# Tuning a nanobody against universal stress protein F

The starting design is a 122-residue nanobody modelled against universal stress protein F from Alphaproteobacteria.

Target sequence: MFKSILVPVAPDHPERLEEQLAIARALAGDDARIAVLSVVETVPLYVAAEVPTVVFERAEDETRAALEKALDGTGLALEVVHGHAPTVILDKMREMAADLVIIRSHKPGLSDWVMGSTAGRVVRHASCSVHVIR

Starting nanobody: EVQLQASGGGFVQPGGSLRLSCAASGSMSSIYLVGWFRQAPGKEREFVSAILGTPSSSSYYADSVKGRFTISRDNSKNTVYLQMNSLRAEDTATYYCAPLGTSRSYSGSDYWGQGTQVTVSS

The predicted pose of the binder on its target:
Amino acid sequence: MFKSILVPVAPDHPERLEEQLAIARALAGDDARIAVLSVVETVPLYVAAEVPTVVFERAEDETRAALEKALDGTGLALEVVHGHAPTVILDKMREMAADLVIIRSHKPGLSDWVMGSTAGRVVRHASCSVHVIR
Amino acid sequence: EVQLQASGGGFVQPGGSLRLSCAASGSMSSIYLVGWFRQAPGKEREFVSAILGTPSSSSYYADSVKGRFTISRDNSKNTVYLQMNSLRAEDTATYYCAPLGTSRSYSGSDYWGQGTQVTVSS
Repeated sequence: MFKSILVPVAPDHPERLEEQLAIARALAGDDARIAVLSVVETVPLYVAAEVPTVVFERAEDETRAALEKALDGTGLALEVVHGHAPTVILDKMREMAADLVIIRSHKPGLSDWVMGSTAGRVVRHASCSVHVIR
Repeated sequence: EVQLQASGGGFVQPGGSLRLSCAASGSMSSIYLVGWFRQAPGKEREFVSAILGTPSSSSYYADSVKGRFTISRDNSKNTVYLQMNSLRAEDTATYYCAPLGTSRSYSGSDYWGQGTQVTVSS
């Protein structure tokens, strides 16, 4: 039974949040805190200089709106943080004293069954239980 | 890691059309924004178009290509397309596709890949 659950969600697939939340609720103890986190990774400066700023701004706004819509009726708030995804997730884990992180790995369907780099770093460095959805 | 490969370039007359493909080696689900860029000989690389990977699939275009180019995404094929219509001589360039929503430290050539040549000439 878990009391402080962190649910990182990829910004490109807000529809997959429902499965992560179902697992979080099934594993949650009474009065458990569930925090939903989305990390928007930065692009290298030499790439960013070649893209109009409005493109990144609009893409971020639309992604946030889609994730917020997916959370309607759940009572859960979305936190969006810019940075390096494994670092931000591990920092949030420590900040909230999480006892569970529910994270999605890279989906198979191609020639590669290797866990994604974000999920791999979280599993390797987390100080709490990690549930990995394949 | 997901790598993007551009293809579909060729020779075309002014006013003609081409469709470029940007195929992912892994799932496109890890790339929330895919961009097309182009570089003509002796010029700086410039932004062409981008498409958001969420269900909305919002599209963005440089002013120079609006109304002539259409970006689209086919998740069943792990591919982003750039449909180029009403091509002009100034569209002649090497075209590149690249991820814009995930960050990695790459050297410049590794980030952009090989690209695909589009030549618009009579």

Numbering is sequential along each chain, not by an antibody scheme. Residues belong to the binder unless marked as the target's.

CDR1 sits by target D12 and H13, CDR2 meets target A59 and E62, and CDR3 runs along target E41 to V47. Framework residues F37 and F47 cover target V51. Every structure and outcome here is computed, and nothing is measured. Each trial mutates the best design so far, the incumbent.

## CDR3 and CDR1

Does Y106L, in CDR3, enhance predicted binding? No, it is essentially unaltered. The tyrosine's backbone hydrogen-bonds to target Y46, while leucine only grazes target P44 and Y46. A new hydrogen bond from Y60 to target E62 may offset the loss.

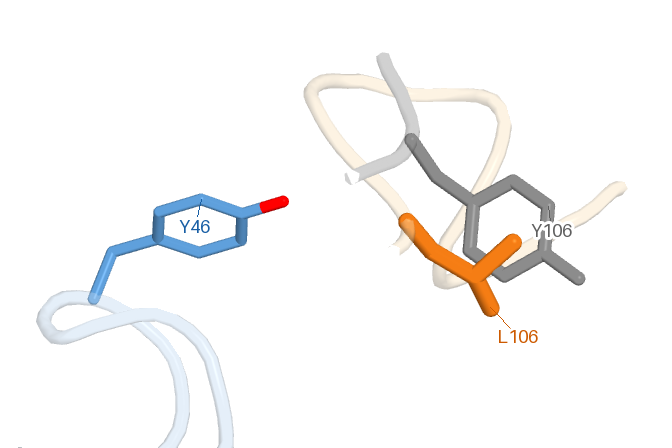
Y106L beside target Y46, with the old side chain gray, the new one orange and target residues blue. Dashes in these pictures mark polar contacts in a single prediction; some don't hold up in repeat predictions, and the text doesn't count them.

Does T102V, also in CDR3, at least equal the incumbent? Yes, it is predicted to match it, so the incumbent stays. Threonine and valine are similarly shaped, and both merely brush target E41. Y32 gains hydrogen bonds to target A59 and T63, without evident benefit.

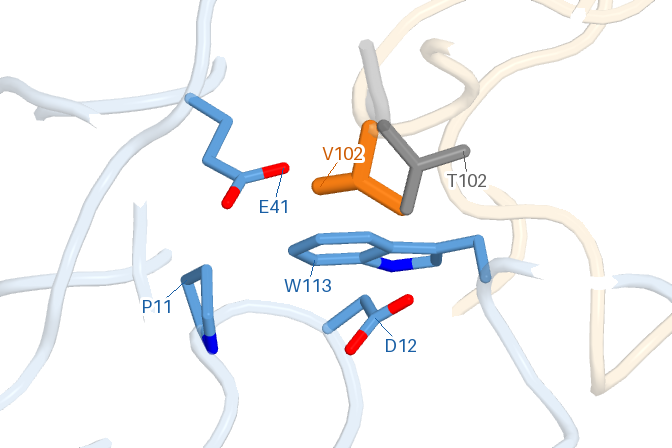
T102V with target P11, D12, E41 and W113.

What predicted effect does Y32N have in CDR1? None. Tyrosine rests against target D12, while the smaller asparagine hardly reaches target P11, D12 and T63, and the pose shifts. The ring apparently contributes little in this design.

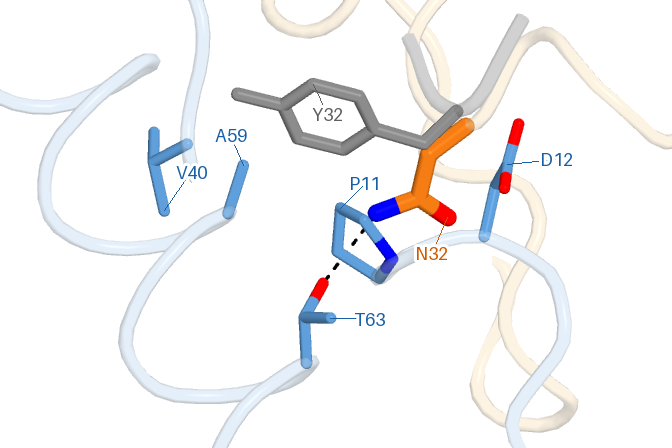
Y32N with target P11, D12, V40, A59 and T63.

Is predicted binding enhanced by S109Y, in CDR3? Yes, and this becomes the incumbent. Neither side chain touches the target consistently, so the effect may be indirect, perhaps through loop shape. Elsewhere, Y32 settles on target V40, Y106 meets target P44, and Y60 hydrogen-bonds to target E62.

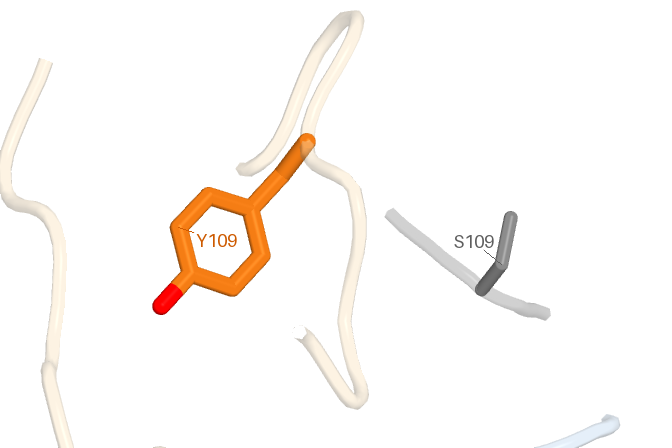
S109Y, with the old binder laid onto the new pose and no target residue close enough to draw.

Can L33P in CDR1, together with Y106H in CDR3, hold the incumbent's level? No, the prediction falls short. L33 lies against target F56 and A59, and Y106 against target V43 and P44, but the variant cannot be placed reliably. Proline may distort the backbone, or histidine may suit its nonpolar neighbours poorly; the trial cannot separate them.

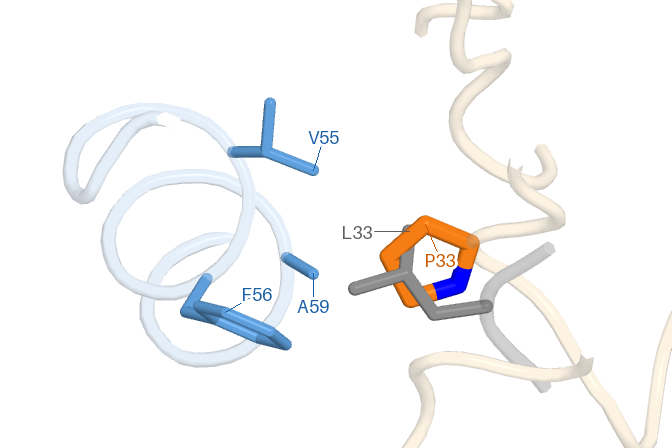
L33P with target V55, F56 and A59.

What verdict describes the predicted effect of S30G with Y32W, both in CDR1? Improvement, and both are kept. S30 only skims target D12, whereas the backbone of G30 hydrogen-bonds to it. Tryptophan keeps tyrosine's packing on target P11 and V40, gives up target D12, reaches target A59 and E60, and hydrogen-bonds to target T63. Glycine's flexibility and the larger ring could each help.

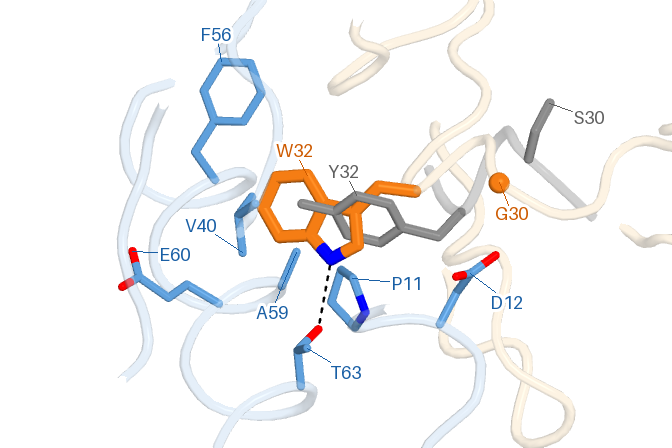
Y32W and S30G with target P11, D12, V40, F56, A59, E60 and T63.

## Around the target's strand and neighbouring helix

Does G101H, in CDR3, strengthen modelled binding? Yes, and it joins the incumbent. Glycine scarcely touches target E41 and V43, while histidine packs against target V40, F56 and E60, plausibly filling empty space. The pose shifts: S29 hydrogen-bonds to target R16 and H106, and W32 trades target A59, E60 and T63 for target A10.

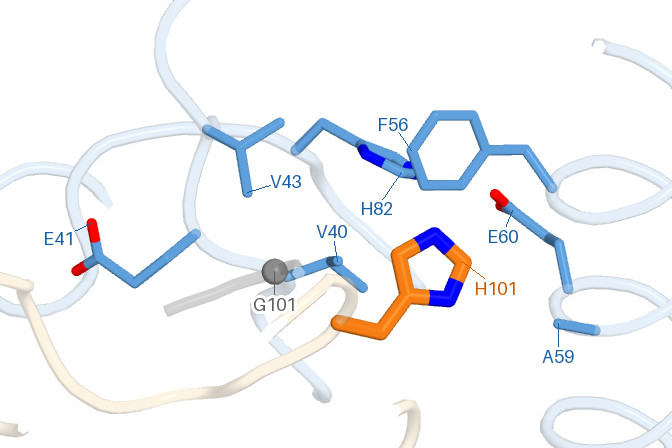
G101H with target V40, E41, V43, F56, A59, E60 and H82.

Is S56T, in CDR2, at least as good as the incumbent? Yes, it is a predicted tie and is not adopted. Both hydroxyls hydrogen-bond to target E62, so the extra methyl seems tolerated. S29's backbone bond and R104's packing, both with target H106, drop out at no clear cost.

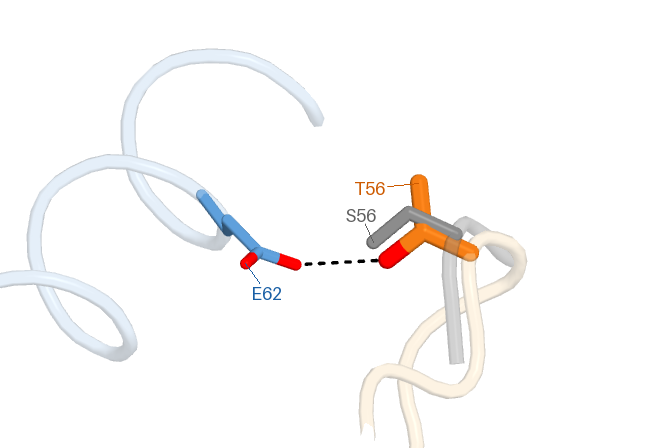
S56T with target E62.

What is expected of H101G combined with Y106L? Decline. Reverting to glycine removes the packing on target V40, F56 and E60, while leucine reaches target V43 where tyrosine has no lasting contact. W32 moves from target A10 back to target A59 and T63. Losing the histidine is the likelier cause, given its earlier benefit.

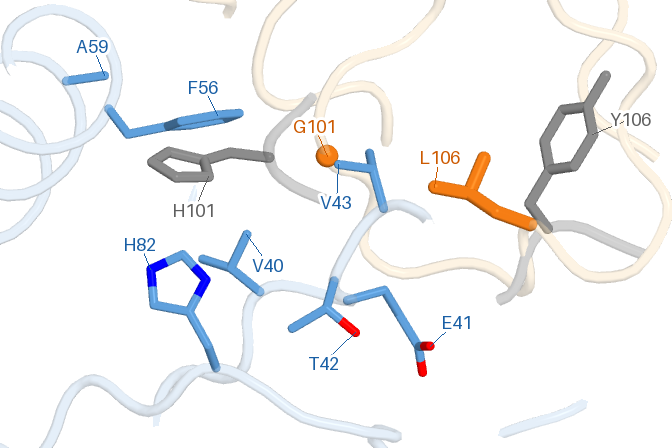
H101G and Y106L with target V40, E41, T42, V43, F56, A59 and H82.

Does Y106L alone enhance predicted binding in the present incumbent? Yes, and it is carried forward. Leucine replaces the disengaged tyrosine and packs against target E41 and V43, although L100, H101 and S105 each shed some contact. This points to H101G as the cause of the previous decline. Y106L was neutral in the starting design, so its value appears to depend on the surrounding mutations.

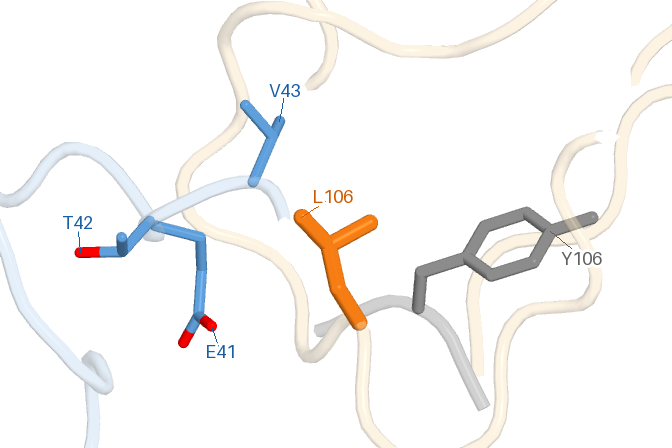
Y106L with target E41, T42 and V43.

## Near the target's H106 loop

Does R104Y, in CDR3, meet the incumbent's standard? No, it is predicted to fall far short. Arginine lies against target H106, while tyrosine only glances off target E41 and T118. W32, T54 and T102 also lose packing, suggesting that the rigid ring unsettles the wider fit.

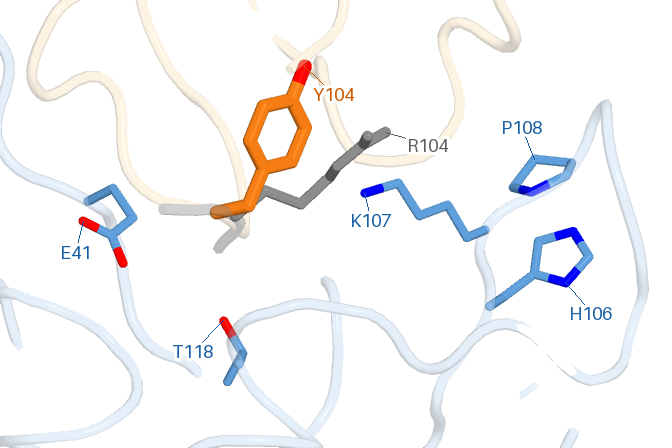
R104Y with target E41, H106, K107, P108 and T118.

And the prediction for R104G? Decline, and a large one. Glycine cannot reach target H106, and S29 loses hydrogen bonds to target R16 and H106. Since both a ring and no side chain fare badly, arginine's long, flexible reach or its charge probably matters.

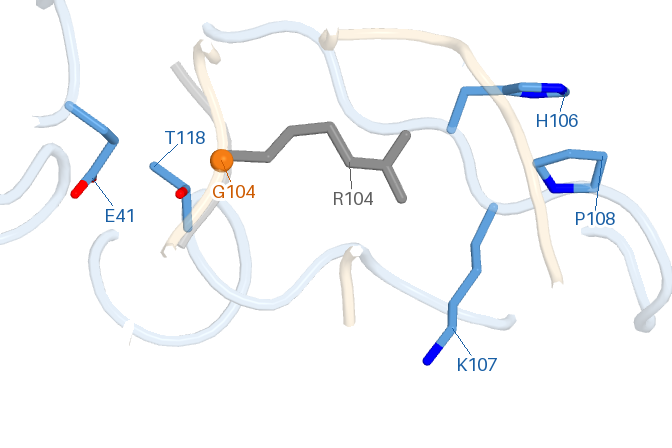
R104G with target E41, H106, K107, P108 and T118.

Is modelled binding enhanced by G26L in CDR1 with Y111L in CDR3? No, it is greatly diminished. L26 presses on target G109, which glycine only grazes, and L111 contacts target Y46 instead of tyrosine's partners, target P44 and V47. The pose shifts, and S29 loses target R16. Either added bulk or the missing ring could be responsible.

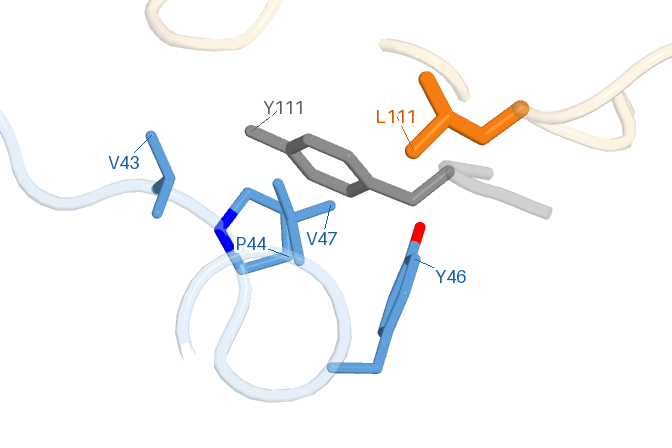
Y111L with target V43, P44, Y46 and V47.

## Along target E41 to V55

Does T102S keep pace with the incumbent? No, it falls short in the prediction. The backbone-to-backbone hydrogen bond with target E41 survives, but threonine's packing there disappears, and L106 leaves target V43 despite new bonds nearby. The methyl-bearing branch may steady the loop, consistent with valine being tolerated earlier.

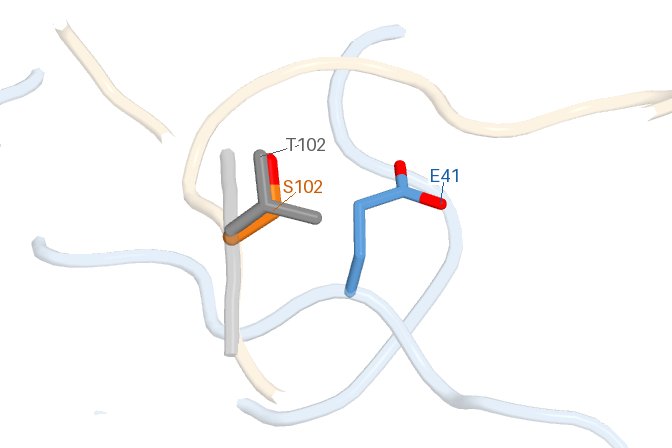
T102S with target E41.

What does A50T in CDR2 do to predicted binding? Decline, by a wide margin. Threonine packs on target V55, which alanine just brushes, and R45 and W112 gain target E50. But S29, T54 and P55 lose target R16, P11 and P14 respectively. The added bulk may lever the binder away from that patch.

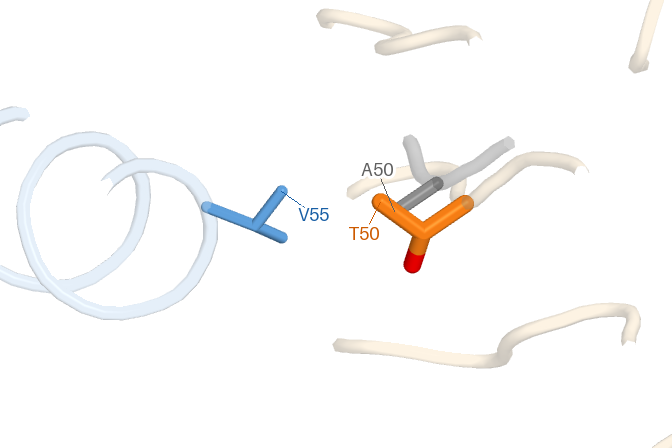
A50T with target V55.

Does Y111F improve predicted binding? No, it is essentially unchanged, and tyrosine stays. Phenylalanine keeps the packing on target P44 and V47 and adds target V43, so the hydroxyl looks dispensable.

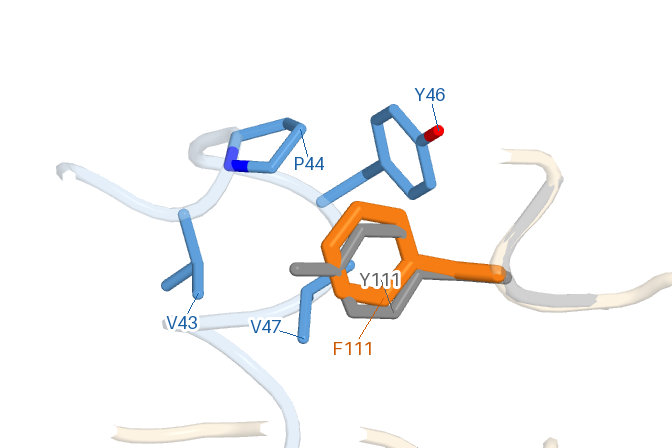
Y111F with target V43, P44, Y46 and V47.

## What this target wants

The best design carries S30G, Y32W, G101H, Y106L and S109Y. It has a confidently modelled interface and is predicted to bind far better than the start.

Final nanobody: EVQLQASGGGFVQPGGSLRLSCAASGSMSGIWLVGWFRQAPGKEREFVSAILGTPSSSSYYADSVKGRFTISRDNSKNTVYLQMNSLRAEDTATYYCAPLHTSRSLSGYDYWGQGTQVTVSS

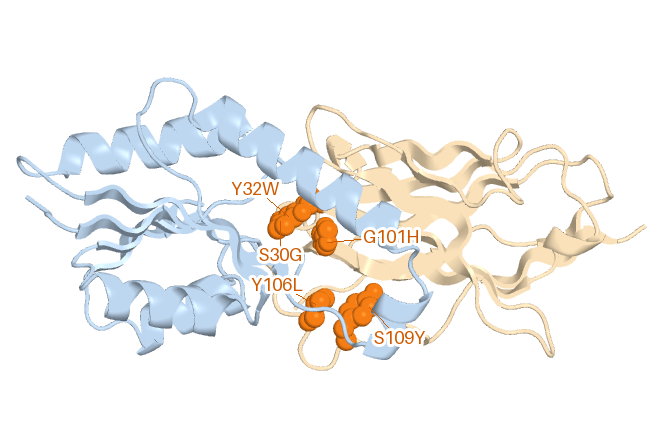
The final complex, with the target pale blue, the binder pale orange and side chains that differ from the start as orange spheres.

The predictions favor rings around target V40: H101, which also covers target F56, and W32, tested only alongside G30. In CDR3 they favor branched T102 against target E41, R104 reaching target H106, leucine at 106 on target V43, and an aromatic at 111 over target P44 and V47. Y109 helps without a clear contact-based explanation.

L33, F37 and F47 cover the target's nonpolar stretch from V51 to A59. Hydroxyls at 56, 58 and 60 bond to target E62, while S29 bonds to target R16 and H106.

The predictions argue against enlarging A50, shrinking H101 or T102, and replacing R104 with tyrosine or glycine. They also disfavor the pairs L33P with Y106H and G26L with Y111L. A new local contact is worth pursuing only if the rest of the interface stays seated.